User: Here is a YCII-related domain-containing protein from Pezizomycotina, with a nanobody designed against it.

Target: MSSAAPKTEWLVMVPDKPNALQKRLEVRAKHLENITPAHKEGNVPMGGAYLAEPPKEGETPKMLGSAMVFLASSKEEVVERLRGDIYTTSGVWDVDNAQIWPFKTAIRSGL

Starting nanobody: EVQLVESGGGVVQPGGSLRLSCAASGFNFEYYAMSWVRQAPGKGPEWVSSIFDDGYTKLYADSVKGRFTISRDNSKNTLYLQMNSLRPEDTALYYCAKEVLGPGQIKNYSSQGTLVTVSS

Modelled complex:
Amino acid sequence: MSSAAPKTEWLVMVPDKPNALQKRLEVRAKHLENITPAHKEGNVPMGGAYLAEPPKEGETPKMLGSAMVFLASSKEEVVERLRGDIYTTSGVWDVDNAQIWPFKTAIRSGL
Amino acid sequence: EVQLVESGGGVVQPGGSLRLSCAASGFNFEYYAMSWVRQAPGKGPEWVSSIFDDGYTKLYADSVKGRFTISRDNSKNTLYLQMNSLRPEDTALYYCAKEVLGPGQIKNYSSQGTLVTVSS
Repeated sequence: MSSAAPKTEWLVMVPDKPNALQKRLEVRAKHLENITPAHKEGNVPMGGAYLAEPPKEGETPKMLGSAMVFLASSKEEVVERLRGDIYTTSGVWDVDNAQIWPFKTAIRSGL
Repeated sequence: EVQLVESGGGVVQPGGSLRLSCAASGFNFEYYAMSWVRQAPGKGPEWVSSIFDDGYTKLYADSVKGRFTISRDNSKNTLYLQMNSLRPEDTALYYCAKEVLGPGQIKNYSSQGTLVTVSS
């Protein structure tokens, strides 16, 4: 590509690979350290884990994957960012089965 | 360098309470799950409790559920353990650890810990 497309929002849900929870927990702190600069720059305005069920007190959340909003110029750019993430390189994310949609935020609150 | 400094231990009667603190420095405390580990005289280390970086996802060993409460203050880089209804079997050296939830993450990051003695 010789020209830059404008950045738009992309809604992403990327499932974890089977039996990935332990590895996800092991590398989670490093994942957060790596993604926080992009979040502070506004390039990842939202991110978290989606769960099999609501959290229960005293139990590890049953994380099934990640949900995020990215600012990117194309779906290919989004896939490249997912493939480069420590969750992917450590065997957590199943990027080939990610759901990636153009997105338009209407409302959002901070945490 | 990673530093974890425990405090708040002491001698208490059965049924009593203590609050332990762990002051952390040398790493980005806010991104890490933290845990309490204890070592009774003549025994190996025993995991007690962990708390995620979010401050609300908490895990407990069965032996302490309902009696101990873990908490953290990310603005002060401090981890806490409120221990209630203490029993003689809770007597141990208590120390905090970084990275509780994966292989090799529970490590002895303090050589000192804080001693809790529960006796009449």

How does the nanobody sit?

Model: The structures and outcomes here all come from computation, and none is measured. Numbering is sequential along each chain, with no antibody scheme.

On a helical stretch of the target, binder Tyr31 lies against Leu32, Glu33 and Thr36, while binder Tyr32 rests on Ala29 and hydrogen-bonds to Glu33. Binder Asp53 forms a salt bridge with target Arg28. Binder Phe52 spans target Leu25 and Pro61, the latter in a loop where binder Thr57 meets Pro61 and binder Leu59 meets target Glu59.

Each mutant is compared with its parent, the best design so far.

User: Is N28L a gain-of-affinity mutation?

Model: No, N28L reduces predicted affinity. Binder Asn28 only grazes target Glu33, yet with leucine the nanobody has no reliable placement. Such a faint contact does not explain the loss.

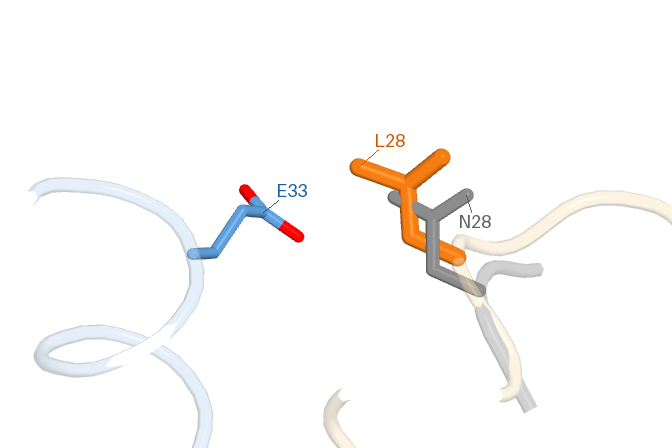
N28L beside target Glu33, with the old side chain gray, the new one orange and the target blue. Here and below, any dashes link polar atoms that lie close in one sampled model; a bond that most other predictions lack is treated as absent in the text.

User: Does L59P do anything to binding at all?

Model: Not really, L59P is predicted to be neutral. Proline keeps leucine's contact with target Glu59 and adds Thr60, while binder Tyr60 gains a backbone-to-backbone hydrogen bond with target Gly58. These additions bring no clear benefit, so Leu59 stays.

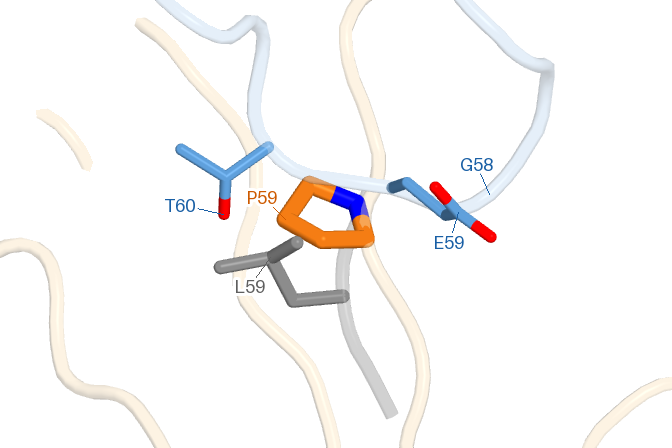
L59P with target Gly58, Glu59 and Thr60.

User: Up, down, or flat: binding after L101Y?

Model: Up, in the prediction for L101Y. Binder Leu101 has no consistent contact, whereas tyrosine lies against Leu25 in the target helix. A broad aromatic ring may fit this spot better than a branched chain. This mutant becomes the parent.

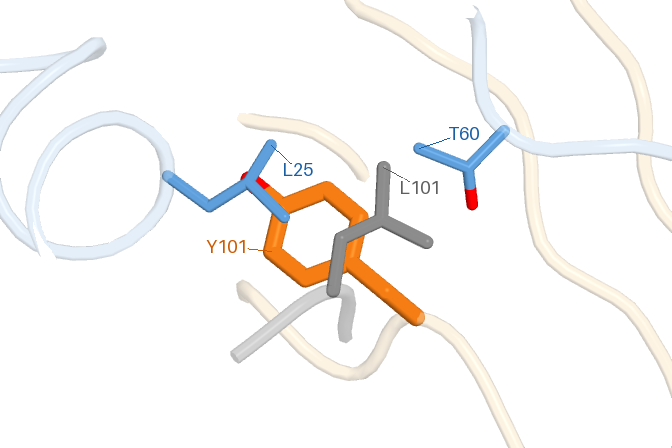
L101Y with target Leu25 and Thr60, the old binder superimposed on the new pose.

User: Is L59R+E99Y likely to strengthen binding?

Model: No, L59R+E99Y is expected to weaken it greatly. In the parent, binder Leu59 rests on target Gly58 and Glu59, and binder Glu99 skims target Leu25, Glu26 and Ala29. The mutant has no dependable pose, and neither mutation can be blamed alone.

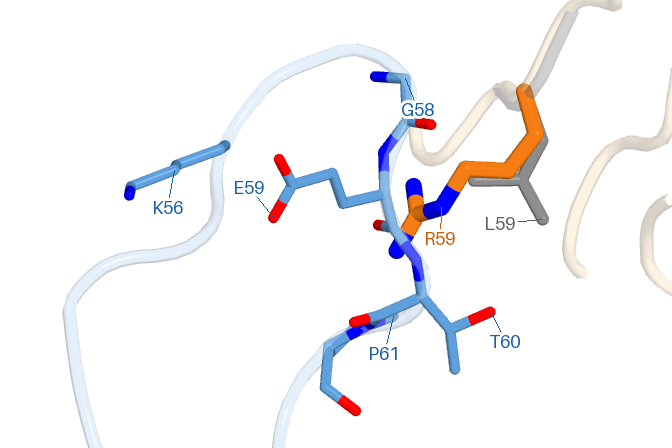
L59R, superimposed on the parent's pose, with target Lys56 and Gly58 through Pro61.

User: Should the Y101F mutant bind worse than the parent?

Model: No, Y101F is predicted to bind about as well. Removing the hydroxyl costs little, although phenylalanine loses tyrosine's consistent contact with target Leu25. That contact therefore seems insufficient to explain the advantage over leucine, and the ring itself may matter more. Tyr101 stays.

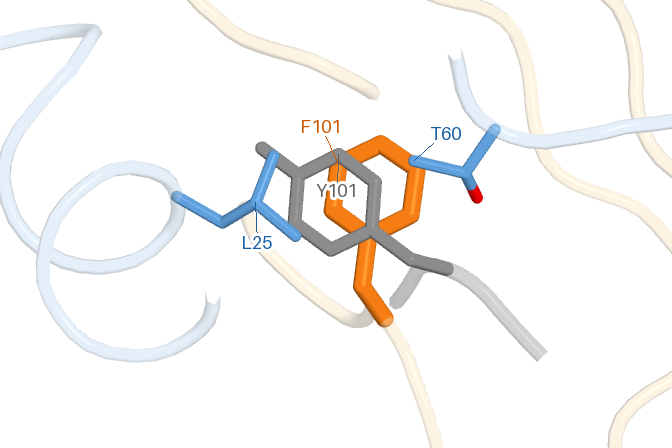
Y101F with target Leu25 and Thr60.

User: Y32I+E99H: good idea or bad idea for binding?

Model: Predicted binding drops sharply with Y32I+E99H. The parent sets Tyr32 against target Ala29, with binder Glu99 just brushing the same helical stretch, while the mutant cannot be placed with confidence. Losing the ring, losing the negative charge or accommodating the replacements could each contribute.

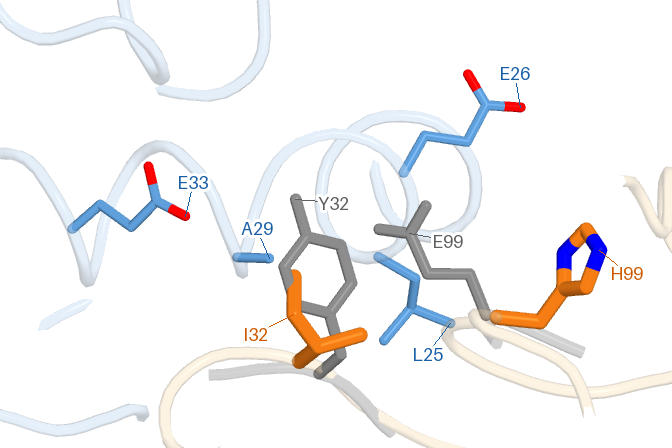
Y32I+E99H with target Leu25, Glu26, Ala29 and Glu33.

User: Does L59Q raise affinity?

Model: No, L59Q greatly reduces computed affinity. Leucine lies along target Gly58 and Glu59, but glutamine leaves no convincing pose. Although this target loop carries charge, it may need a nonpolar surface to rest against, which an amide supplies poorly.

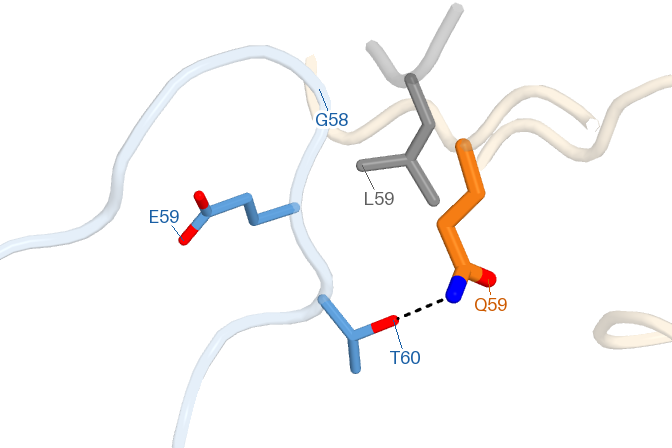
L59Q with target Gly58, Glu59 and Thr60.

User: Does V100I affect binding at all?

Model: Not really, V100I is neutral in the prediction. Neither valine nor the slightly larger isoleucine makes a lasting target contact, so the extra carbon apparently has nothing to cover. The parent keeps Val100.

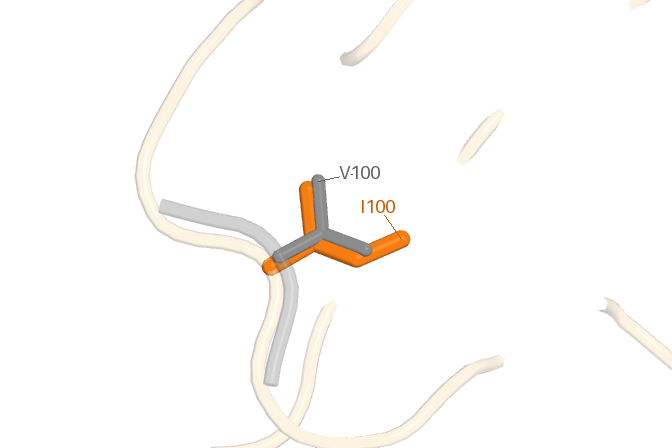
V100I, with no target residue near enough to draw.

User: Is binding up, down, or flat after Y32R?

Model: Far down, as modelled for Y32R. Binder Tyr32 covers target Ala29, and with arginine no trustworthy pose emerges. Alanine's small nonpolar surface plausibly suits a ring better than a flexible, charged side chain, especially between the target's positive Arg28 and Lys30.

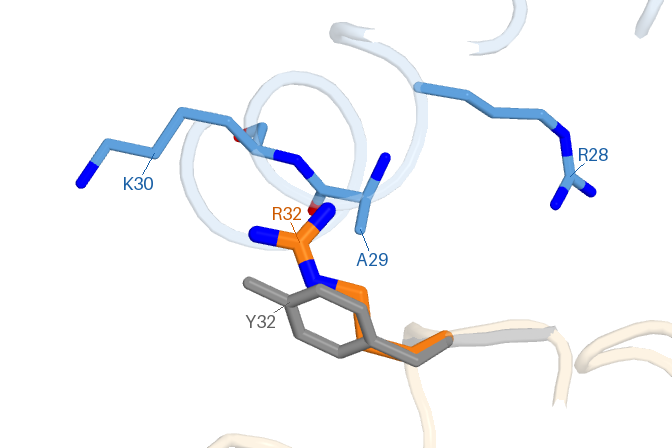
Y32R, superimposed on the parent's pose, with target Arg28, Ala29 and Lys30.

User: Is Y31F+A33I likely to strengthen binding?

Model: Yes, Y31F+A33I is predicted to strengthen it. Binder Phe31 covers target Ala29, Leu32, Glu33 and Thr36, just as tyrosine does in the parent. Binder Ile33 lightly brushes target Leu25 and Arg28, where alanine has no regular contact. Meanwhile, a backbone hydrogen bond between binder Lys58 and target Gly58 disappears.

A more nonpolar face may suit the helix, but the credit cannot be divided. Both mutations carry forward.

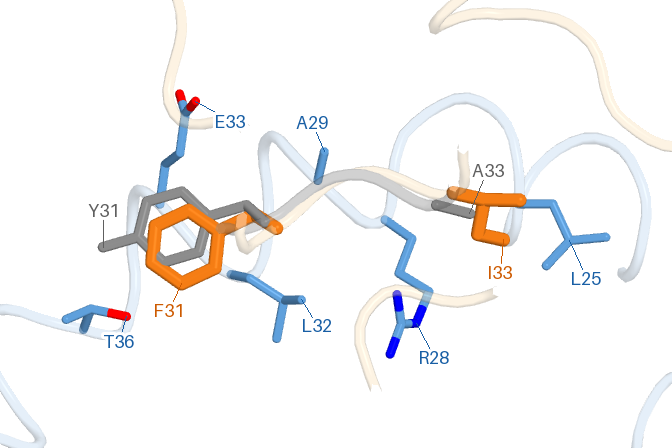
Y31F+A33I with target Leu25, Arg28, Ala29, Leu32, Glu33 and Thr36.

User: Should D53E+T57A bind worse than this parent?

Model: Yes, D53E+T57A is expected to bind far worse. Binder Asp53 pairs with target Arg28, and binder Thr57 leans on target Pro61. Lengthening one and trimming the other leaves the placement uncertain, perhaps because contacts with both helix and loop are disturbed at once.

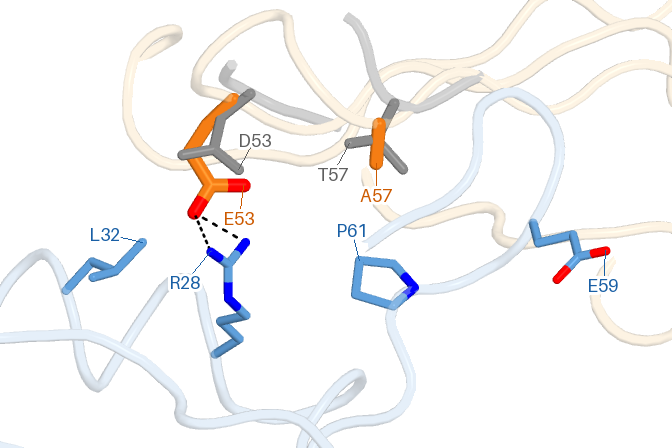
D53E+T57A with target Arg28, Leu32, Glu59 and Pro61.

User: N28P: good or bad for binding?

Model: Neither, really. Predicted binding holds steady with N28P. In this parent, Asn28 hydrogen-bonds to target Glu33, which proline only grazes. The bond thus seems dispensable, and leucine's earlier loss may reflect shape or its different parent more than polarity. Asn28 stays.

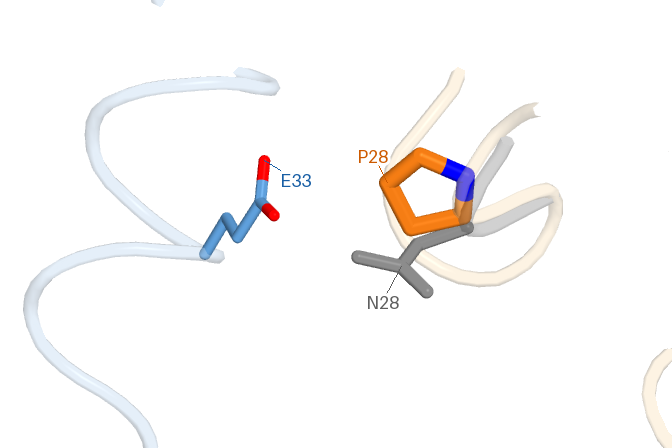
N28P with target Glu33.

User: Is L59Y a gain-of-affinity mutation?

Model: No, L59Y leaves computed affinity about unchanged. Tyrosine keeps leucine's contacts with target Gly58 and Glu59 and adds Thr60. Binder Phe52 also reaches target Arg28, and binder Lys58 regains its backbone bond to target Gly58. Like proline, tyrosine may offer enough nonpolar surface to stand in for leucine, which the parent retains.

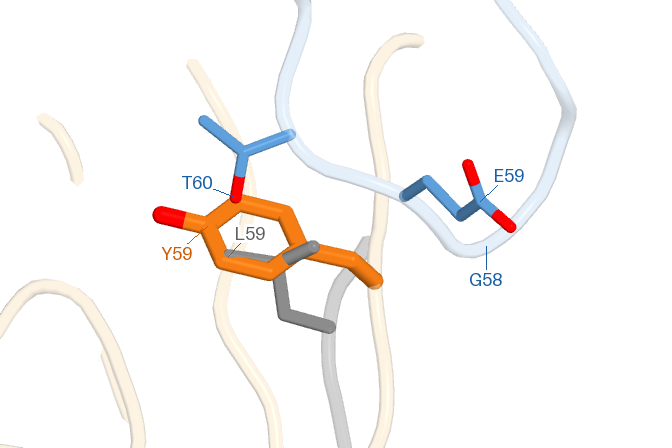
L59Y with target Gly58, Glu59 and Thr60.

User: Does F52W do anything to binding?

Model: Yes, F52W strengthens predicted binding. Phenylalanine touches target Leu25 and Pro61, and tryptophan keeps both while extending to Arg28 and Met63. Its larger ring system probably fills the space between helix and loop more completely, against largely nonpolar surfaces. Trp52 joins the parent.

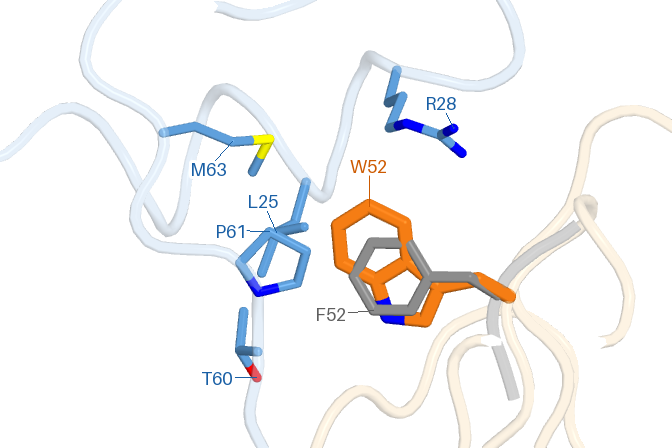
F52W with target Leu25, Arg28, Thr60, Pro61 and Met63.

User: Up, down, or flat after T57F?

Model: Down, by the prediction for T57F. Threonine meets only target Pro61, while phenylalanine also lies against target Glu59 and Thr60. The wider contact does not explain the decline, though a bulky ring may sit awkwardly against this loop.

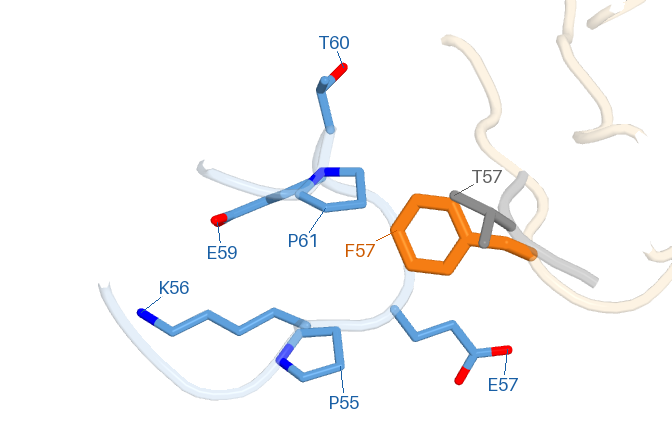
T57F with target residues including Glu59, Thr60 and Pro61.

User: Is L59N likely to strengthen binding?

Model: No, L59N is expected to weaken it. Binder Leu59 now lies across target Gly58, Glu59 and Thr60, and asparagine exchanges that for a hydrogen bond to the Gly58 backbone. Together with the glutamine result, this suggests that covering the loop matters more than offering it a polar partner.

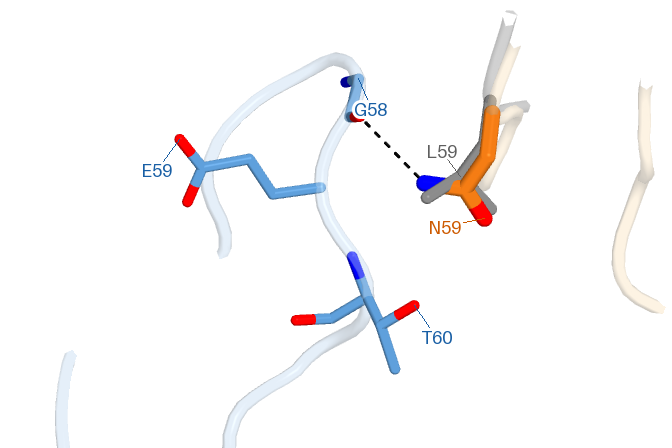
L59N with target Gly58, Glu59 and Thr60.

User: Should D53E on its own bind worse than the parent?

Model: Yes, D53E is modelled as binding worse. Glutamate preserves aspartate's salt bridge to target Arg28 and adds contact with target Leu32, so no lost contact accounts for it. The longer, more flexible side chain may pair with poorer geometry or cost more to hold still.

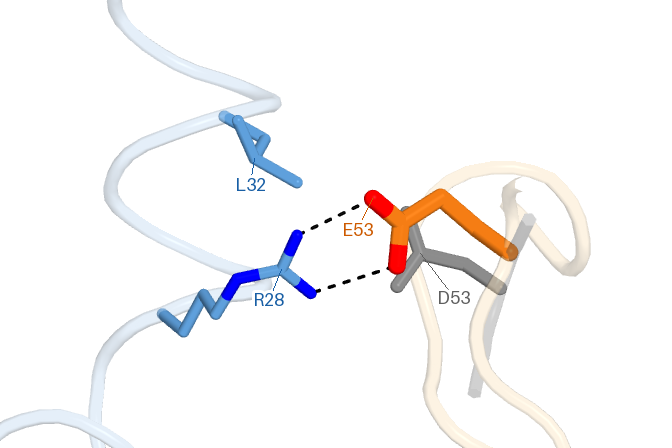
D53E with target Arg28 and Leu32.

User: F31M: good or bad for binding?

Model: Bad, as predicted binding drops with F31M. Methionine keeps the contacts with target Leu32, Glu33 and Thr36 but loses Ala29. A flat, rigid ring probably covers these neighboring helical turns better than a flexible chain. Phe31 stays.

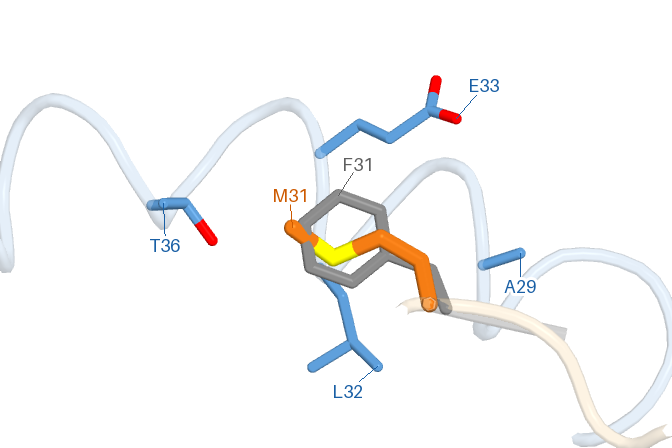
F31M with target Ala29, Leu32, Glu33 and Thr36.

User: Which design comes out best overall?

Model: The one carrying Y31F+A33I+F52W+L101Y. It is predicted to bind far better than the start, with moderate confidence in its interface.

Its sequence is: EVQLVESGGGVVQPGGSLRLSCAASGFNFEFYIMSWVRQAPGKGPEWVSSIWDDGYTKLYADSVKGRFTISRDNSKNTLYLQMNSLRPEDTALYYCAKEVYGPGQIKNYSSQGTLVTVSS

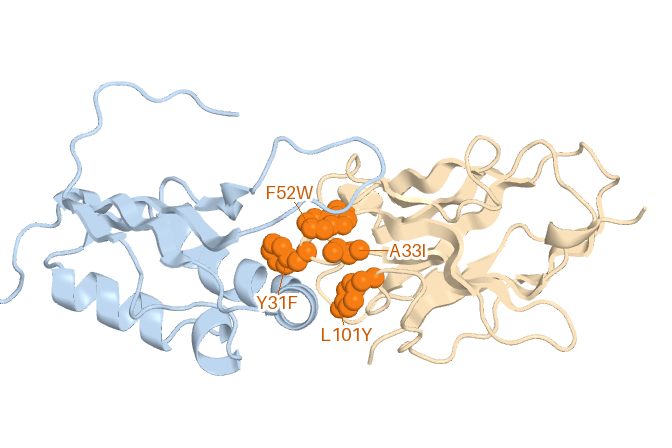
The whole final complex, with the target pale blue, the binder pale orange and the side chains changed by Y31F+A33I+F52W+L101Y as orange spheres.

User: What does this target want from a binder?

Model: The predictions favor aromatic side chains along its helical face: binder Phe31 over target Ala29, Leu32, Glu33 and Thr36, binder Tyr32 on Ala29, and binder Tyr101 on Leu25 and Glu26, though phenylalanine does about as well at 101. The gain from binder Phe31 and Ile33 is established only as a pair. Between helix and loop, they favor the large Trp52, beside the short, acidic Asp53 that pairs with target Arg28.

Against the target loop, they favor a compact Thr57 and nonpolar surface at binder position 59, from leucine, proline or tyrosine. Binder Asn28 and Gln105 hydrogen-bond to target Glu33 and Gln22 respectively, though the first bond seems optional and the second is untested.

The binder changes to avoid are leucine at 28, methionine at 31, arginine at 32, glutamate at 53, phenylalanine at 57 and amides at 59. Replacing binder Glu99 fares poorly too, but is seen only alongside other mutations. Overall, the predictions favor side chains whose shape and chemistry match their patch of the target, and extra contacts alone do not ensure a gain.